Target, regulator of nucleoside diphosphate kinase from Alphaproteobacteria: MAPEKKIRRKPSITVTRSDHERLSRLAEAHTQRDPEVSGELLTELDRARIVKDGKIGADVVCMGSTLRFTSDLGDDRTVTLVFPGEADIASGNVSVLTPIGAALIGLSAGQSIDWSARDGRVHRLTVERVEAPAPGAEPAAKRVLG

Starting minibinder: QSAAEREFLEFFGYTPDEVRRHARKLWASLSEEERRYLYRDAGVRVPADDPYEVFYLMLRAIERYRARRAARRRQ

Predicted structure:
């Protein structure tokens, strides 16, 4: 495993109590349909730093946050993290139950992580900017799971 | 593997059928002005059997159109 020393340990993510509960429920419900992404998300939630609702820093990627991320392969994208029922990539709404969504949730602006694609390639992703969810936004968990 | 395929398959986990559905949904949501822009200015010349590249080019064209429109409104 020649490149193993180049894979950095991902820092623990930070999530609110309500998002921790909702994301755990979502990932558990999808273990059969999306086992890899659901498994990754559950692993991160198990080691997550949980904070009280309303006590999370504005620079932390939460459900509903809009964030800009870059990669060492030239990606530079602005997306909004949403629950699966609200996904619409043309509007920039990316489901947390996607490889990129699961990798970014709970990171803070300025953090970089190593992210492994299915083919074994490693991408260096950096969260450049985070915008908090719009005030009064309804939690997507009330919307229908497919 | 094209850059568009890499992005939509690896980052978003979209299959070819899923990306086709997203492309149809996007097209249906566009205004007549936006659809004319795609025909006239985007000049999309893509193999019909590459849904990732088609969707990628549609997204980029719409982004350019909306950016140009926003710039004109500031004048």

All structures and binding effects described here, however plausible, were computed rather than measured.

## Variant 1

The binder mutations p.Phe12Met/p.Asp41Arg/p.Leu59Arg fell in helices 1, 3 and 4. The starting design had no reliable pose, so the original residues had no assignable contacts. The combination was predicted to destabilize the complex and was discarded. The variant also lacked a reliable pose, leaving the cause unclear.

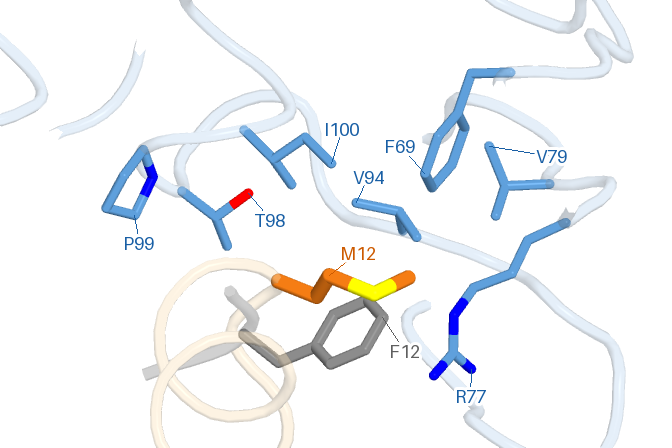
Binder p.Phe12Met (old side chain gray, new orange) with target residues (blue) including Phe69, Val94 and Ile100. These views use one predicted model apiece and draw its polar contacts as dashes; the text follows the consensus of the predictions, so the two can differ.

## Variant 2

Applied alone to the starting design, p.Phe12Tyr added a hydroxyl to a helix 1 ring whose contacts were undefined. It was predicted to stabilize the complex, and this variant became the parent sequence. A credible pose emerged, with Tyr12 against target Ile89, Val94 and Ile100. An aromatic ring plausibly suited this hydrophobic patch, although these contacts did not explain the advantage over phenylalanine.

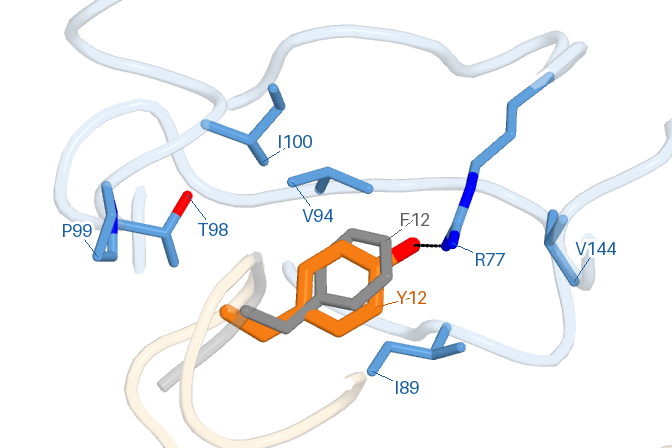
Binder p.Phe12Tyr with target Ile89, Val94 and Ile100.

## Variant 3

In p.Leu9Lys/p.Leu59Ile, the binder's Leu9 (helix 1) had grazed target Arg118, while its Leu59 (helix 4) had rested on target Ile89, Ala90 and Leu145. The pair was predicted to stabilize the complex and was kept. Lys9 made no persistent contact, and Ile59 packed only on Ala90. The pose shifted, and binder Arg6 exchanged its proximity to target Arg121 for a salt bridge with target Asp75. This better charge pairing may have supplied the gain.

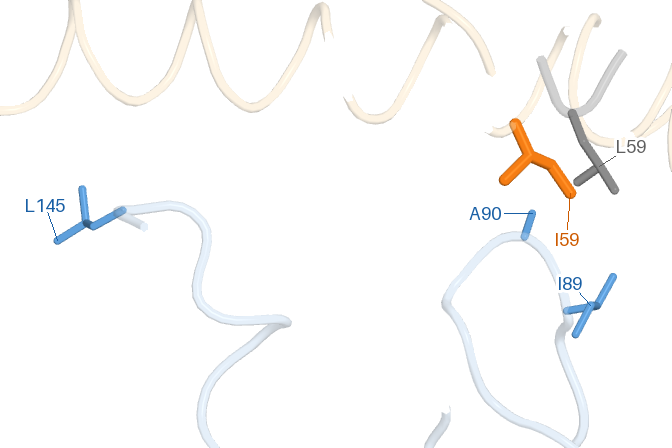
Binder p.Leu59Ile with target Ile89, Ala90 and Leu145.

## Variant 4

The next variant carried p.Glu10Asp/p.His22Ala/p.Ala42Leu. Binder Glu10 (helix 1) had hydrogen-bonded to the backbone of target Arg118 but lay near the like-charged target Asp119; His22 (helix 2) and Ala42 (helix 3) had no lasting contacts. Predicted to stabilize the complex, all three mutations entered the parent sequence. In a shifted pose, Asp10 brushed target Pro99, Trp115 and Ala117, while the other two stayed off the interface. The shorter acid may have eased repulsion, but its effect was not isolated.

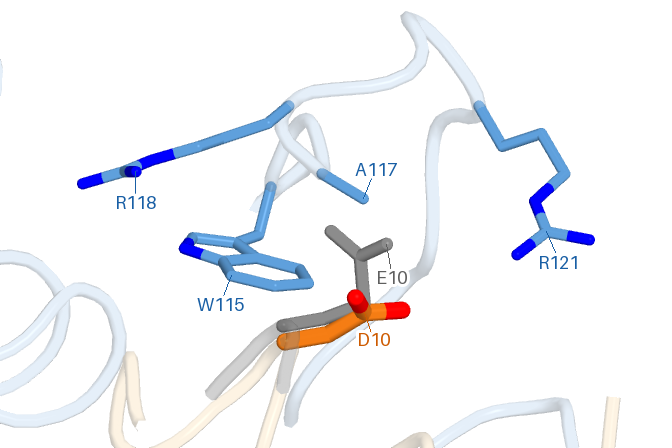
Binder p.Glu10Asp with target Trp115, Ala117 and Arg118.

## Variant 5

Before p.Phe11Leu/p.Glu63Arg, binder Phe11 (helix 1) had packed against target Phe69, Asp75, Ile100, Trp115 and Leu125, with a backbone-to-backbone hydrogen bond to Ile100. Binder Glu63 (helix 4) had skimmed target Val144 and Leu145. The mutations were predicted to destabilize the complex and were dropped. Leu11 kept the backbone bond but packed only on target Arg77, Ile100 and Trp115, and Arg63 hydrogen-bonded to the target's Ile89 backbone. The pose shifted, and binder Arg6 stopped packing on Asp75. Leucine probably filled the largely hydrophobic pocket less completely.

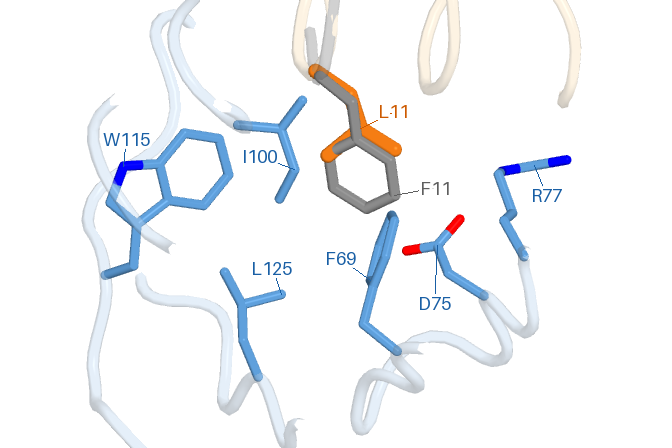
Binder p.Phe11Leu with target Phe69, Ile100, Trp115 and Leu125.

## Variant 6

The single mutation p.Ile59Glu replaced a binder residue that had lightly touched target Ala90 and Leu145. It was predicted to destabilize the complex strongly and was rejected. No reliable pose remained. A carboxylate was probably costly beside these nonpolar residues, and may also have disturbed the binder's own packing.

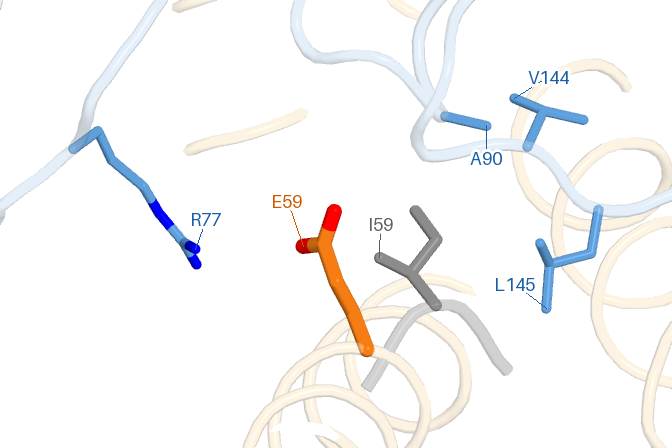
Binder p.Ile59Glu with target Arg77, Ala90, Val144 and Leu145.

## Variant 7

The mutations p.Tyr14Leu/p.Tyr39Glu altered a binder loop residue that had leaned on target Ile89 and a helix 3 residue without persistent contacts. Together they were predicted to stabilize the complex, giving a new parent sequence. Leu14 only grazed Ile89, and Glu39 remained off the interface, so the contacts did not account for the gain.

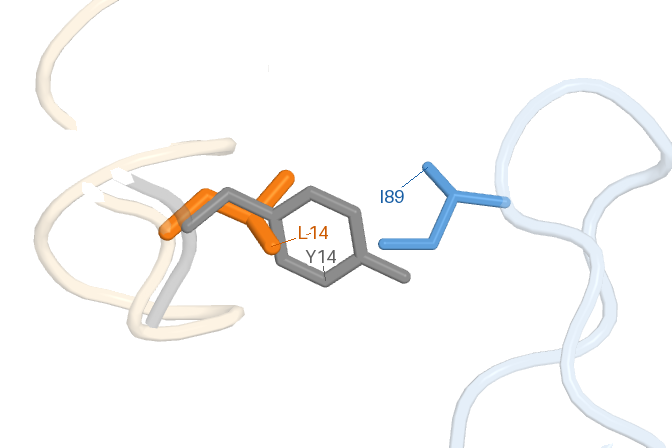
Binder p.Tyr14Leu with target Ile89.

## Variant 8

In p.Arg6His/p.Ile59Val/p.Glu63Arg, binder Arg6 (helix 1) had packed on target Leu73 and Asp75, forming a salt bridge with the latter. Binder Ile59 had contacted target Ala90, while Glu63 had no steady partner. The set was predicted to destabilize the complex and was not retained. His6 packed on and hydrogen-bonded to Asp75, Val59 still met Ala90, and Arg63 bonded to the Ala90 backbone. Binder Phe11 also gained contact with target Arg77. Losing the salt bridge may have outweighed these additions.

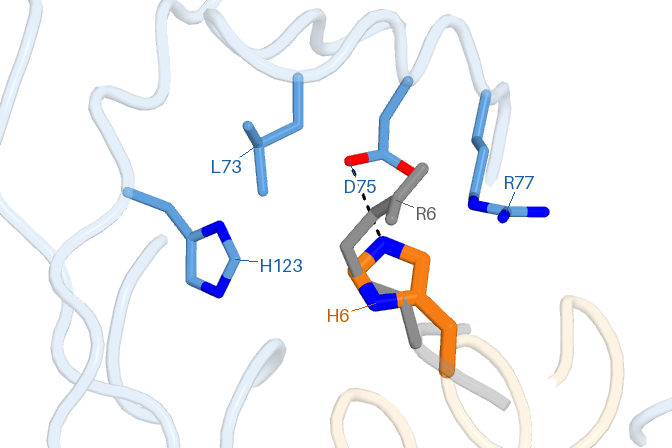
Binder p.Arg6His with target Leu73, Asp75 and His123.

## Variant 9

The pair p.Asp10Glu/p.Gly13Asn changed binder Asp10, then near target Asp119, and the loop residue Gly13, which had brushed target Pro99. Because it was predicted to destabilize the complex markedly, the parent sequence stood. Glu10 remained near Asp119, Asn13 packed on Pro99, and binder Arg6 lost its packing on target Asp75. The longer acid may have increased repulsion, or the loop may have needed glycine's conformational freedom.

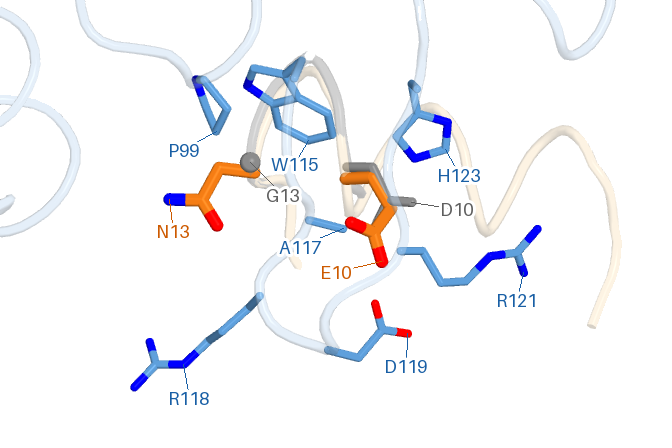
Binder p.Asp10Glu/p.Gly13Asn with target Pro99, Arg118 and Asp119.

## Variant 10

The mutation p.Glu5Arg reversed a helix 1 charge that had no lasting target contact. It was predicted to leave the complex about as stable as before and was not adopted. Arg5 likewise found no partner, suggesting that charge mattered little there.

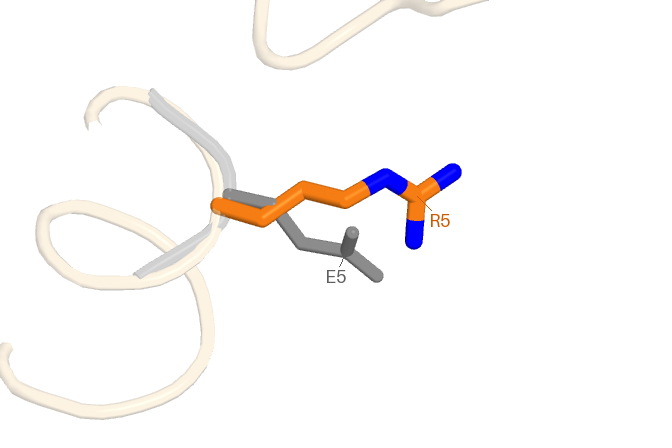
Binder p.Glu5Arg, with no target residue near enough to draw.

## Variant 11

In p.Phe11Gly/p.Leu14Tyr, binder Phe11 had sat among target Phe69, Asp75, Ile100 and Trp115, bonded to the Ile100 backbone, and binder Leu14 had grazed target Ile89. This variant was predicted to destabilize the complex severely and was discarded. It had no credible pose. Since Tyr14 had been compatible with earlier poses, the likelier cause was glycine, which would empty the pocket and weaken the helix.

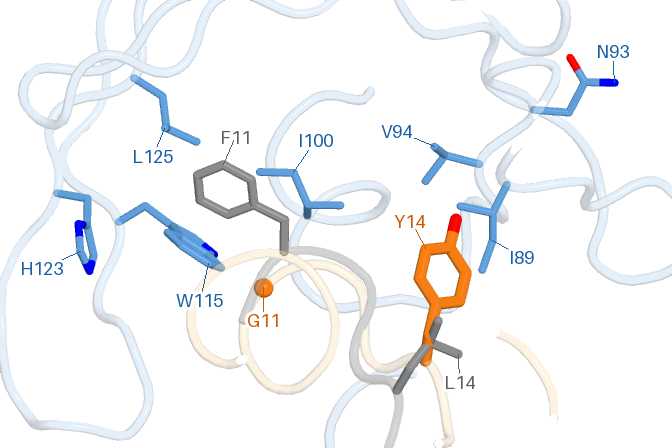
Binder p.Phe11Gly/p.Leu14Tyr with target Ile89, Ile100 and Trp115.

## Variant 12

With p.Arg60Phe, an aromatic ring replaced a helix 4 residue lacking steady target contacts. The change was predicted to destabilize the complex and was dropped. Phe60 made only glancing contact with target Leu145, perhaps leaving a hydrophobic group exposed for little return.

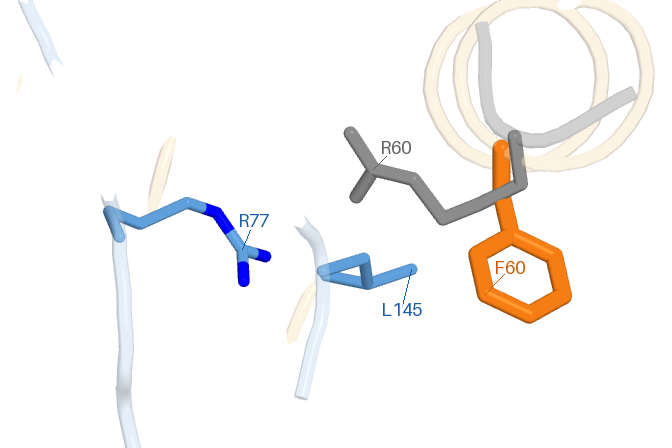
Binder p.Arg60Phe with target Arg77 and Leu145.

## Variant 13

The mutations p.Phe11Glu/p.Leu14Val again replaced the binder ring held by target Phe69, Asp75, Ile100 and Trp115, and the leucine bordering target Ile89. They were predicted to destabilize the complex greatly, and neither was kept. The variant could not be placed reliably. Glutamate would bring charge into a mostly nonpolar pocket beside the acidic Asp75, though Val14 may have contributed.

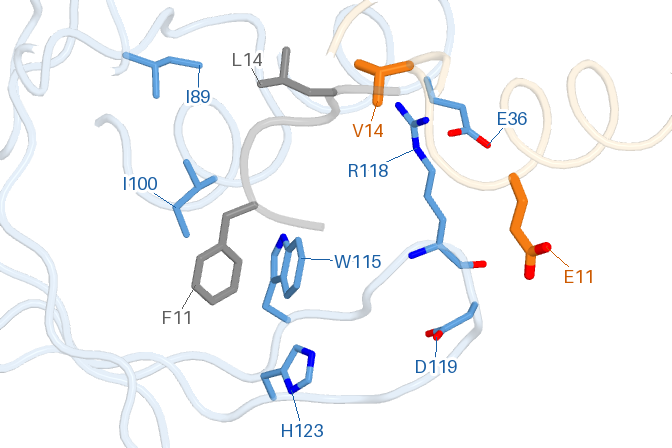
Binder p.Phe11Glu/p.Leu14Val, superposed on the parent pose, with target Ile89, Ile100 and Trp115.

## Variant 14

In p.Arg6Gln/p.Gly13Tyr, binder Arg6 had contacted target Leu73 and formed the Asp75 salt bridge, while binder Gly13 had skimmed target Pro99. The pair was predicted to destabilize the complex and was set aside. The binder adopted a different pose, with Gln6 unpartnered and Tyr13 against target Phe69, Arg77, Ile89, Val94 and Ile100. The new ring apparently competed for surface used by binder Phe11 and Tyr12, without compensating for the lost arrangement.

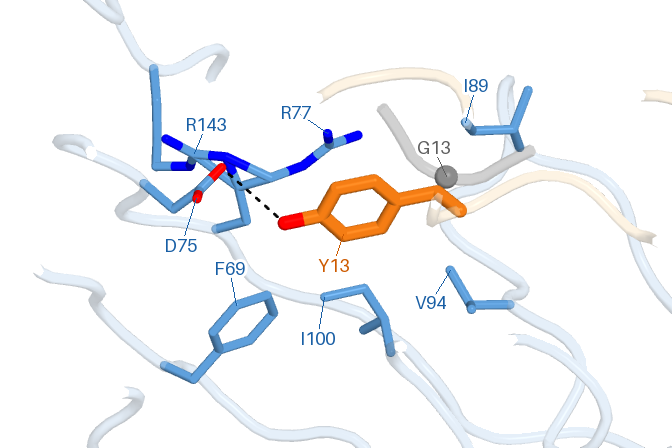
Binder p.Gly13Tyr, with the parent superposed on the new pose, beside target Phe69, Ile89, Val94 and Ile100.

## Variant 15

Of the binder residues changed by p.Leu26Phe/p.Glu33Ala/p.Arg69Glu, Leu26 (helix 2) had packed on target Ala90; Glu33 (helix 3) and Arg69 (helix 4) had no persistent contacts. The combination was predicted to stabilize the complex and became the parent sequence. Phe26 still met Ala90, and the other two remained off the interface. The larger ring may have covered Ala90 better, but the unchanged contacts left the cause open.

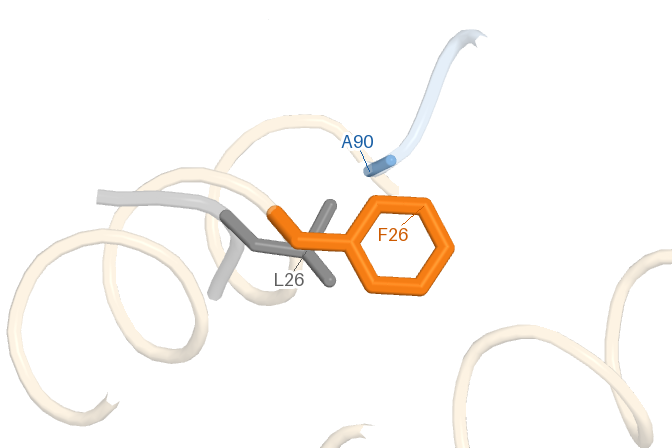
Binder p.Leu26Phe with target Ala90.

## Variant 16

The mutations p.Arg6Gln/p.Tyr12Met/p.Ile59Tyr replaced binder Arg6 (against target Leu73, Asp75 and His123), Tyr12 (against target Ile89, Val94 and Ile100) and Ile59 (against target Ala90). They were predicted to destabilize the complex substantially and were rejected. No reliable pose survived. Losing the salt bridge and an aromatic contact while adding bulk beside Ala90 could all have contributed.

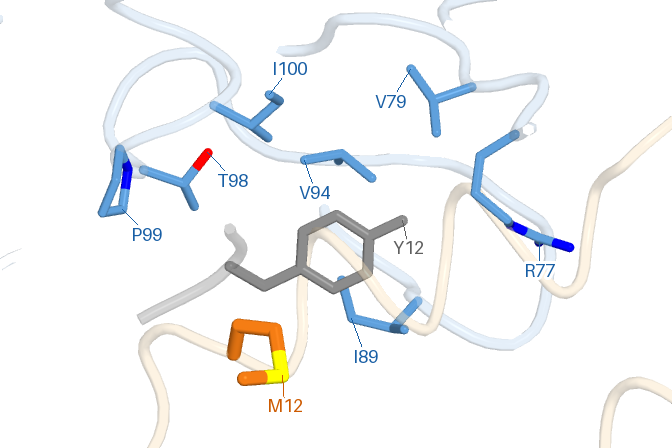
Binder p.Tyr12Met, superposed on the parent pose, with target Ile89, Val94 and Ile100.

## Final design

Variant 15 was best overall, and was predicted to form a far more stable complex than the starting design: QSAAEREFKDFYGLTPDEVRRAARKFWASLSEAERRYLERDLGVRVPADDPYEVFYLMIRAIERYRAREAARRRQ

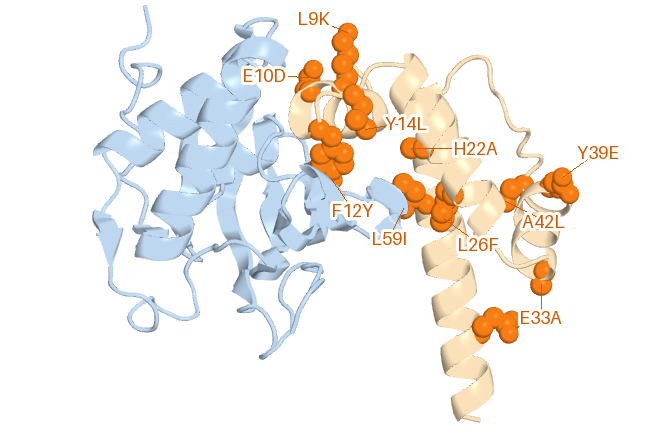
The final complex, with the target pale blue, the binder pale orange and side chains differing from the start as orange spheres.

The predictions favored an interface centered on binder helix 1. Phe11 filled the pocket lined by target Phe69, Ile100, Trp115 and Leu125 and bonded to the Ile100 backbone, while Tyr12 covered target Ile89, Val94 and Ile100. Binder Arg6 and Glu7 formed flanking salt bridges with target Asp75 and Arg77, respectively. Hydrophobic binder residues Phe8, Phe26, Phe55 and Ile59 covered the target's Ile89–Ala90 patch. Glu7, Phe8 and Phe55 were never varied.

The predictions thus favored phenylalanine at binder position 11, tyrosine at 12, arginine at 6 and a medium-sized aliphatic residue at 59. They disfavored an acid at 59 and phenylalanine at 60. On evidence from combined mutations only, they also argued against smaller or charged residues at 11, replacing Gly13, and lengthening Asp10, which remained close to the target's like-charged Asp119.